A minibinder against a bacterial DUF3127 domain-containing protein

The site on this bacterial DUF3127 domain-containing protein posed a problem of mixed chemistry. Its strands presented phenylalanines among lysines, acids and small polar side chains, so a binder had to cover the nonpolar surface while leaving each polar group a partner or access to water.

The target sequence was: MSFEVQGRLHEIFDEVQVSDKFRKREFVLEIPDGSFTQHVKFQLTQDKCGVVDQYKIGDEVKVNFNLSGKPFTKNGTTMYFTNLQAWRIENAGAATGAGKSNPSRAEQPATNSPFLTEEIDNDLPF

The starting binder, a 64-residue helical protein, was: SNYANMSPETRELVRLAEEAAREAAKGPAGNDRIFARAFKKYSDFDLLFLTEVVYFLLEEKRRQ

Predicted complex (target, then binder):
């Protein structure tokens, strides 16, 4: 099952050869969330490790990934390992038009509503 | 008493990770055999999980 998300490349790590038959690569996506910004780490595996090579830090991209996770219990303590395994990265410049990457812009429409800063203060303090 | 809620499949991956962590301590290629076995049987996600557990175990030993 695929999921997708759009964001700005924040950090790209070097490929790691975990064993002679398994390699991985990580990157961090900056994702707008209202007036906040999330930093979300993704993993690429095997031949997919190279799909990020055509992009640079600051690029706006759309990432397709699988969400998965497993518990790990040791000595009565449980940890949860969650992985976002990316398998496709696309340029998102045409979709967003936000080349300078304002990751919170969509979540700040409350401030861009003609209704919002002064009209709300006057009458509807919800 | 352990409060393990791992599936049998996850327990097997953890057992492989414990073996791989022990073999990795013996040299740079120490865990290659375990990963080659796991590669034939498990998905890339399972291999990522295996890797994360191996790294956690190695880091835990270093702190002790």

All structures and binding effects described here were computed, and none should be taken as an experimental measurement.

In the starting model, the binder's third helix lay across the target's strands, facing Phe22, Phe72 and Phe81. Its second helix met the target from Val18 to Phe22, and its first reached target Lys70 and Phe72. Each mutant was made from the best design so far, the template, and compared with it.

Phe45→Ser, in the binder's third helix, probably made a worse binder. The phenylalanine had rested against target Ser68, whereas the mutant could not be placed reliably on the target. A polar side chain may have been unwelcome here, though there were no trustworthy new contacts to confirm it.

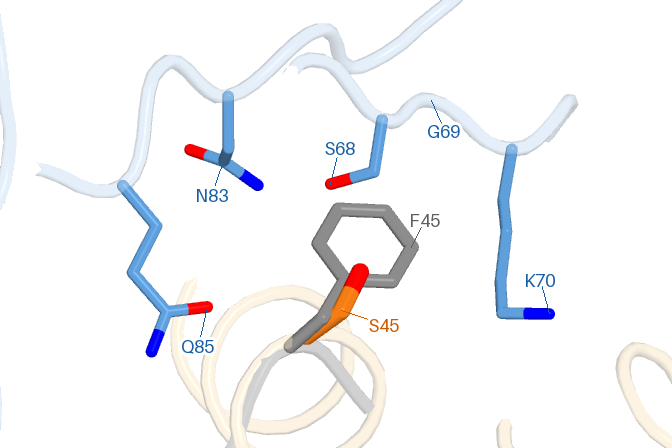
Phe45→Ser laid onto the template's pose, with the old side chain gray, the new one orange, and target residues including Ser68 and Gln85 blue. These views use one predicted model apiece and draw its polar contacts as dashes; a bond that most other predictions lack is treated as absent in the text.

With Leu13→Gln, in the first helix, predicted engagement with the target remained steady. Leucine had leaned on target Lys70, and glutamine hydrogen-bonded to it instead, while binder Asn31 gained a hydrogen bond to the backbone of target Val18. The new bonds perhaps only repaid the lost packing and the cost of shedding water, and leucine stayed.

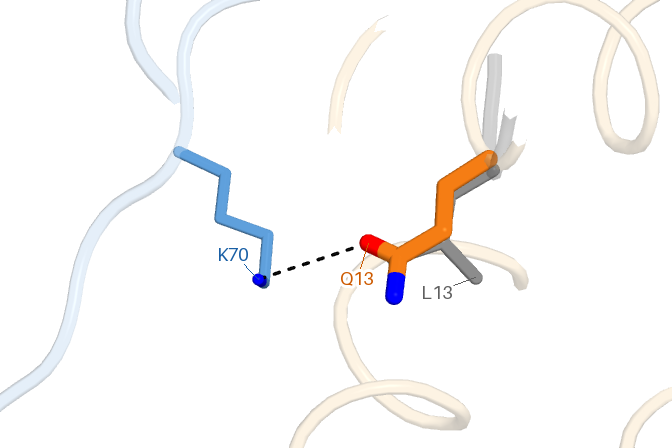
Leu13→Gln beside target Lys70, with the template laid onto the mutant's pose.

In the Phe45→Tyr mutant, modelled recognition of the target was far poorer than in the template. Tyrosine added just a hydroxyl to the ring that had touched target Ser68, yet no dependable complex emerged. Crowding, or burial of a polar group without a partner, could have been responsible.

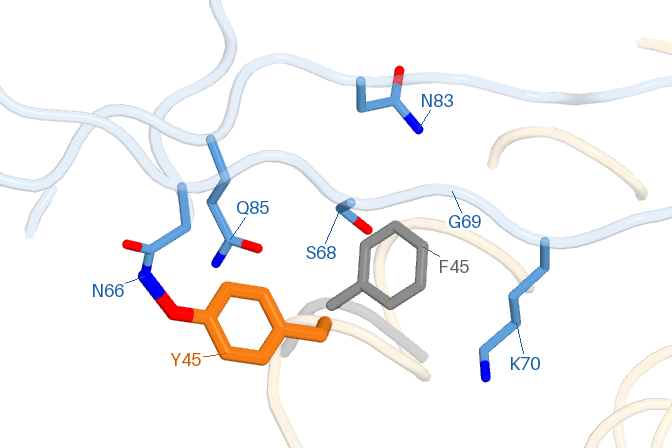
Phe45→Tyr with target Asn66, Ser68, Lys70, Asn83 and Gln85.

The Phe45→Asn change reduced predicted affinity. It removed the ring from beside target Ser68 and left the binding geometry uncertain. Since serine, tyrosine and asparagine differ widely in size, their shared polarity seemed the likelier liability.

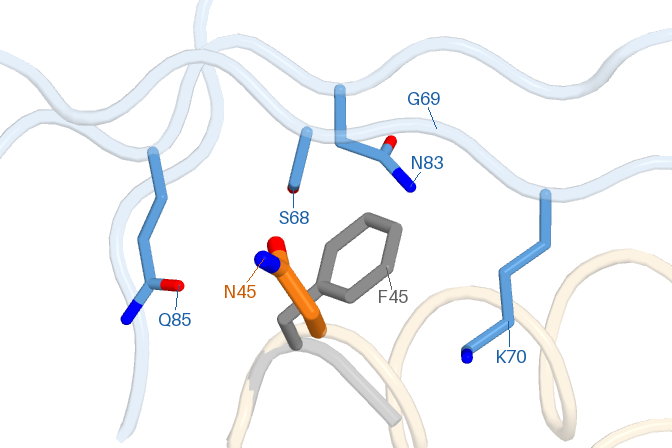
Phe45→Asn laid onto the template's pose, near target Ser68, Asn83 and Gln85.

For the binder carrying Asp32→Glu, in the second helix, computed association was on par with the template. Both acids touched target Asp20 and hydrogen-bonded to its backbone, despite the neighboring negative charge. The longer glutamate also reached target Ser19, while binder Leu48 lost touch with target Asn83. The essential chemistry appeared unchanged, and aspartate was retained.

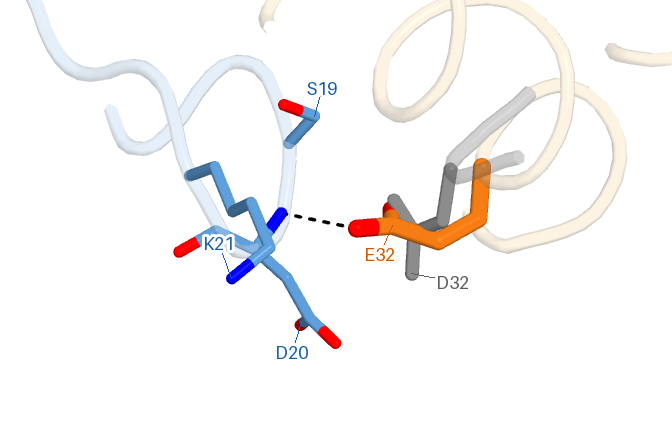
Asp32→Glu with target Ser19, Asp20 and Lys21.

Thr51→Trp, in the third helix, was predicted to be a neutral change. Tryptophan kept threonine's contact with target Val18 and extended to target Lys24. Next door, binder Glu52 gained a hydrogen bond to target Asn83 and no longer sat close to target Glu26. There seemed to be room for a large ring, but these favorable-looking contacts brought no clear benefit, and threonine stayed.

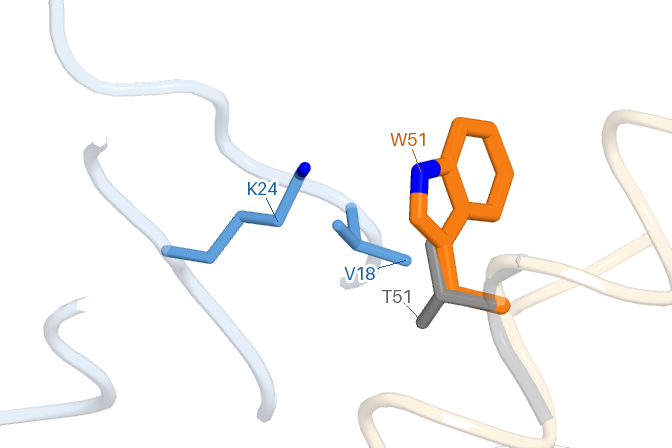
Thr51→Trp with target Val18 and Lys24, the template laid onto the mutant's pose.

The Asp44→Arg mutant's engagement with the target faded in the prediction. Aspartate, near the start of the third helix, had both touched and hydrogen-bonded to target Thr45. With arginine the binder had no well-defined placement, and a long cation was presumably a poor substitute for a short hydrogen-bond acceptor.

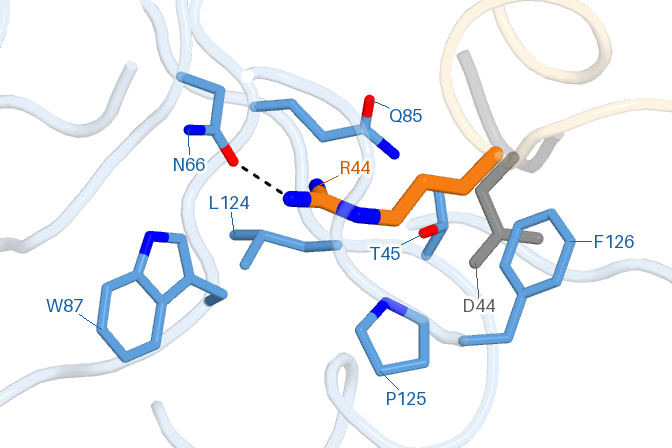
Asp44→Arg with target residues including Thr45, Asn66, Gln85 and Trp87.

In the Asp32→Lys mutant, predicted recognition was poorer than in the template. Charge alone would have favored lysine beside target Asp20, but the complex was too uncertain to show any such pairing. Aspartate and glutamate had both bonded to that residue's backbone, which suggested that this bond mattered more than relief of the repulsion.

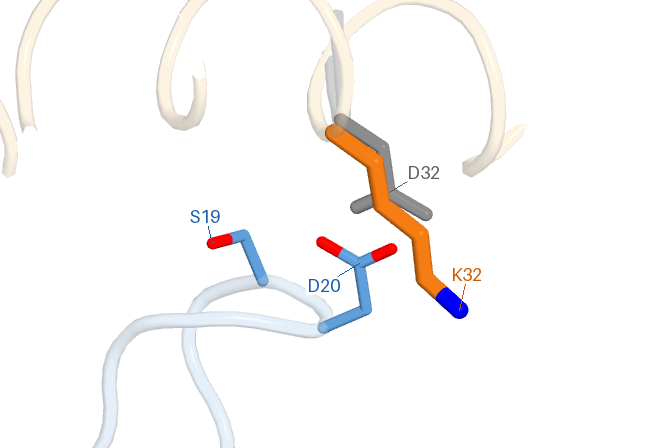
Asp32→Lys laid onto the template's pose, beside target Ser19 and Asp20.

The Glu52→Asp change, in the third helix, greatly enhanced predicted affinity. Glutamate had lain against target Phe81 with its charge close to target Glu26. Aspartate, a methylene shorter, kept the Phe81 contact, avoided Glu26 and hydrogen-bonded to target Asn83, while binder Asn31 bonded to the backbone of target Val18. Similar contacts at position 52 had accompanied Thr51→Trp without benefit, so the shorter side chain may also have helped by holding its carboxylate in place with less loss of freedom. This mutant became the template.

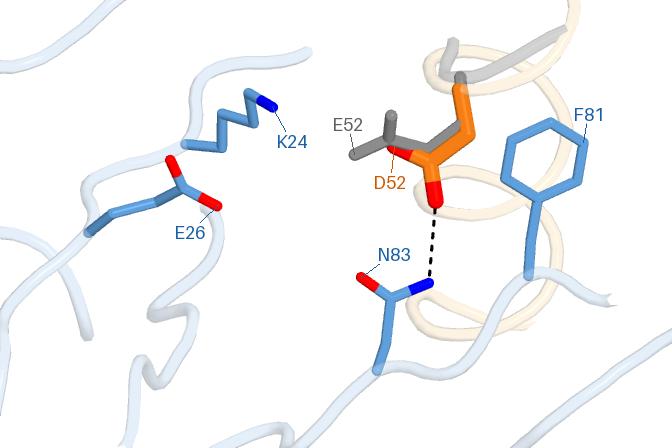
Glu52→Asp with target Lys24, Glu26, Phe81 and Asn83.

For the binder carrying Leu13→Lys, modelled association was strongly disfavored relative to the new template. Leucine's packing against target Lys70 gave way to a close approach of positive charges, and binder Met6 lost contact with target Pro71. As neutral glutamine had been tolerated, repulsion was a more plausible cause than polarity alone.

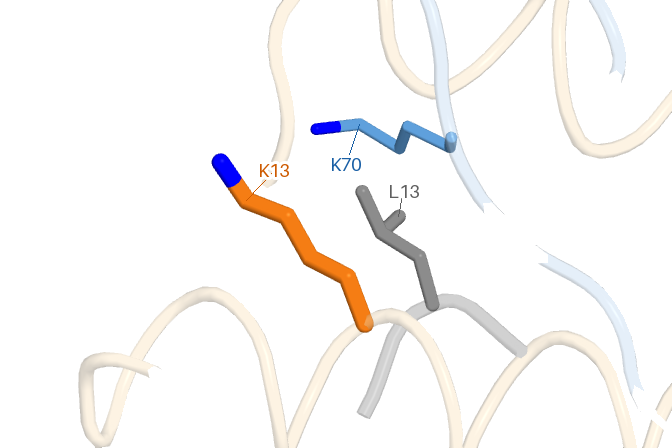
Leu13→Lys beside target Lys70, with the template laid onto the mutant's pose.

Asp44→Arg, now made alongside Asp52, gave what was predicted to be a far worse binder. The template still had the hydrogen bond to target Thr45, and again the mutant could not be positioned with confidence. The improvement farther along the helix apparently did not compensate for arginine here.

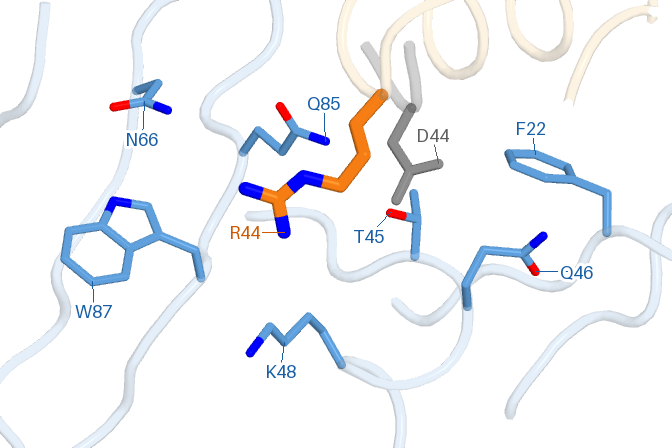
Asp44→Arg with target residues including Phe22, Thr45, Gln46 and Lys48.

With Leu13→Ile, engagement was expected to hold steady. Isoleucine only grazed target Lys70, where leucine had packed, and binder Asn31 lost its bond to the backbone of target Val18. Neither interaction therefore seemed decisive, and the template kept leucine.

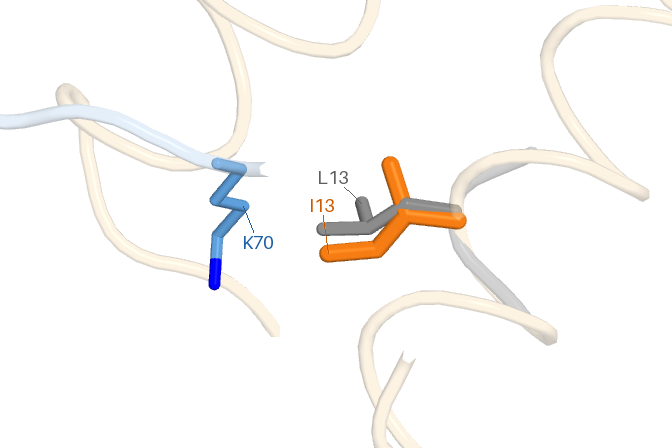
Leu13→Ile beside target Lys70.

In the Leu47→Phe mutant, computed recognition was far poorer than in the template. This third-helix leucine had sat against target Phe22. Two aromatic rings can pair well, but the mutant yielded no credible binding geometry, perhaps because the larger, rigid ring did not fit the available space.

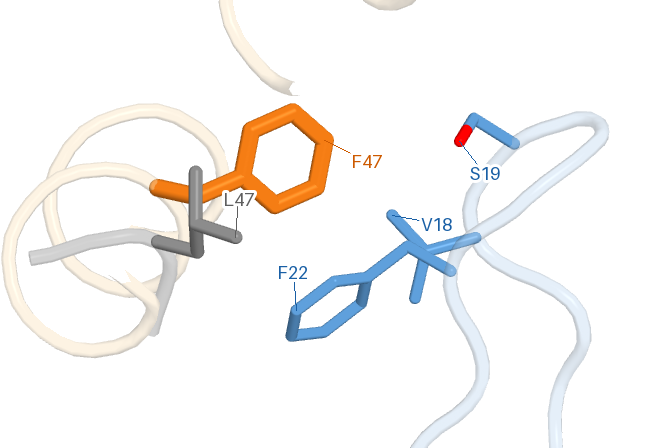
Leu47→Phe with target Val18, Ser19 and Phe22.

The Phe39→Val change, in the second helix, enhanced predicted affinity. In the template, phenylalanine had merely brushed target Lys21 and Gln46, whereas valine settled against Lys21. The compact side chain may have fitted better against the lysine's hydrocarbon stem, and the gain came despite loss of the bond between binder Asn31 and target Val18. Val39 joined Asp52 in the template.

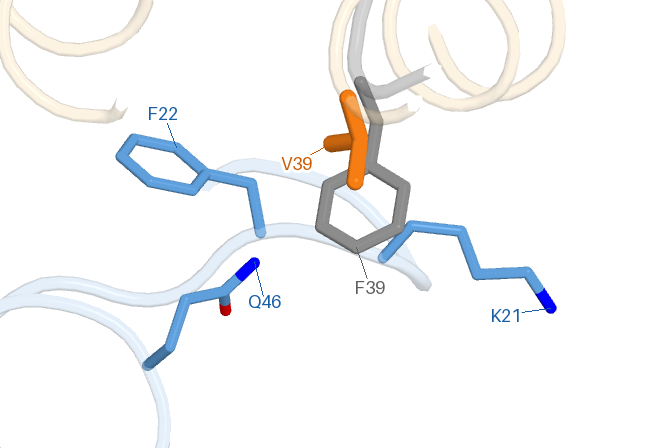
Phe39→Val with target Lys21, Phe22 and Gln46.

For the binder carrying Leu47→Ile, predicted association was on par with this template. Isoleucine preserved the contact with target Phe22, which gained binder Val39 as a neighbor and lost binder Phe35. An aliphatic side chain of equal volume seemed to be accommodated by local repacking, and leucine was kept.

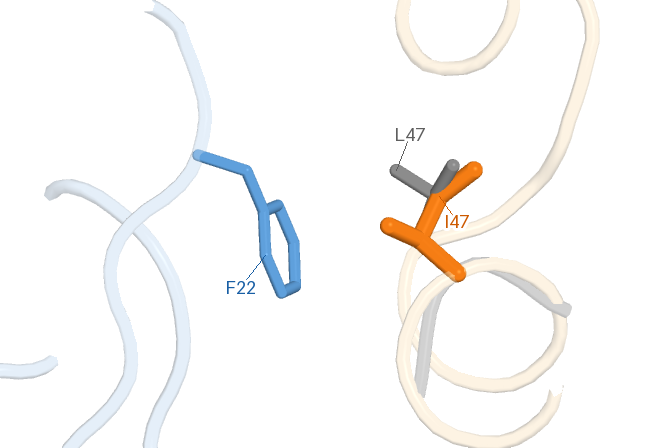
Leu47→Ile beside target Phe22.

Leu47→Ala was predicted to make a far worse binder. Alanine still touched target Phe22, but binder Val39 lost its contact with target Lys21, while binder Ala36 met that lysine and binder Asn2 met target Thr73. A methyl group probably covered too little of Phe22 for these additions to compensate. Taken with phenylalanine and isoleucine, this suggested a narrow preference for size.

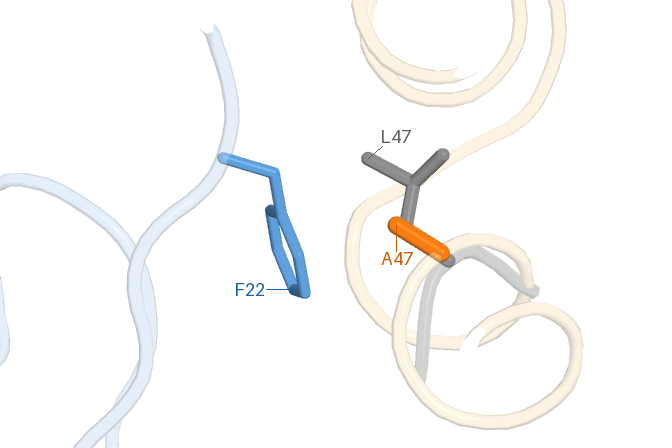
Leu47→Ala beside target Phe22.

The Phe45→Gly mutant's predicted engagement with the target intensified. The ring's contact with target Ser68 was gone, but the glycine backbone hydrogen-bonded to target Gln85, and binder Asn2 picked up target Thr73. Removing the side chain may have let the helix approach the strand without having to accommodate a polar group like that of serine, asparagine or tyrosine. Those had been tried on an earlier template, however, so the comparison was imperfect. Glycine was carried forward.

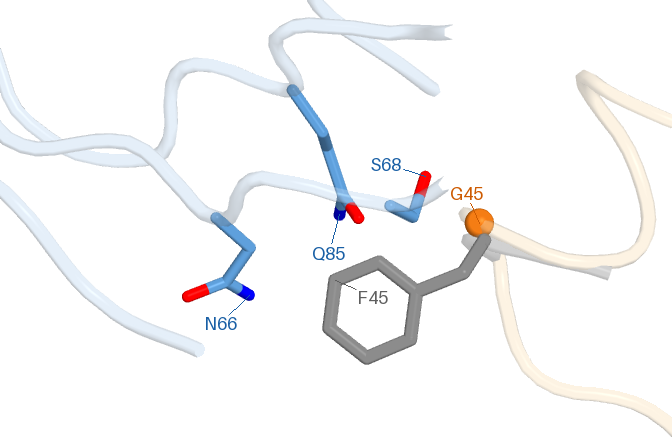
Phe45→Gly with target Asn66, Ser68 and Gln85.

The best design overall carried Phe39→Val/Phe45→Gly/Glu52→Asp. It was predicted to bind far better than the starting design, and its interface was modelled with confidence.

Its sequence was: SNYANMSPETRELVRLAEEAAREAAKGPAGNDRIFARAVKKYSDGDLLFLTDVVYFLLEEKRRQ

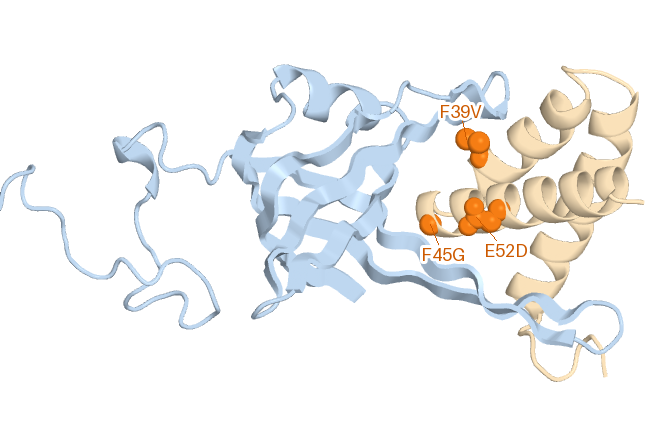
The whole final complex, with the target pale blue, the binder pale orange, and the Phe39→Val/Phe45→Gly/Glu52→Asp changes as orange spheres.

What the predictions favored was a nonpolar face on the third helix, bordered by well-placed polar groups. Binder Leu47 and Leu48 covered target Phe22, with Leu48 also reaching across the neighboring strands, while binder Phe49, Val53 and Phe56 covered target Phe72 and Phe81. Binder Met6, Val14 and Phe35 extended this surface, and binder Asp46 and Glu60 formed salt bridges with target Lys70 and Lys74, respectively. Of these positions only 47 was varied, so the case for the others rested on their modelled contacts.

At the binder positions that were varied, the predictions favored a short acid at 52 to meet target Asn83, glycine at 45 with its backbone bonded to target Gln85, and a compact valine at 39 against target Lys21. They also favored leucine or isoleucine at 47, aspartate at 44 facing target Thr45, and either acid at 32 facing the backbone of target Asp20. Position 13 accepted leucine, isoleucine or glutamine, and position 51 threonine or tryptophan. The choices predicted to weaken binding were a positive charge at 13, 32 or 44, a polar side chain at 45, a ring or a mere methyl at 47, and the longer acid at 52 near target Glu26.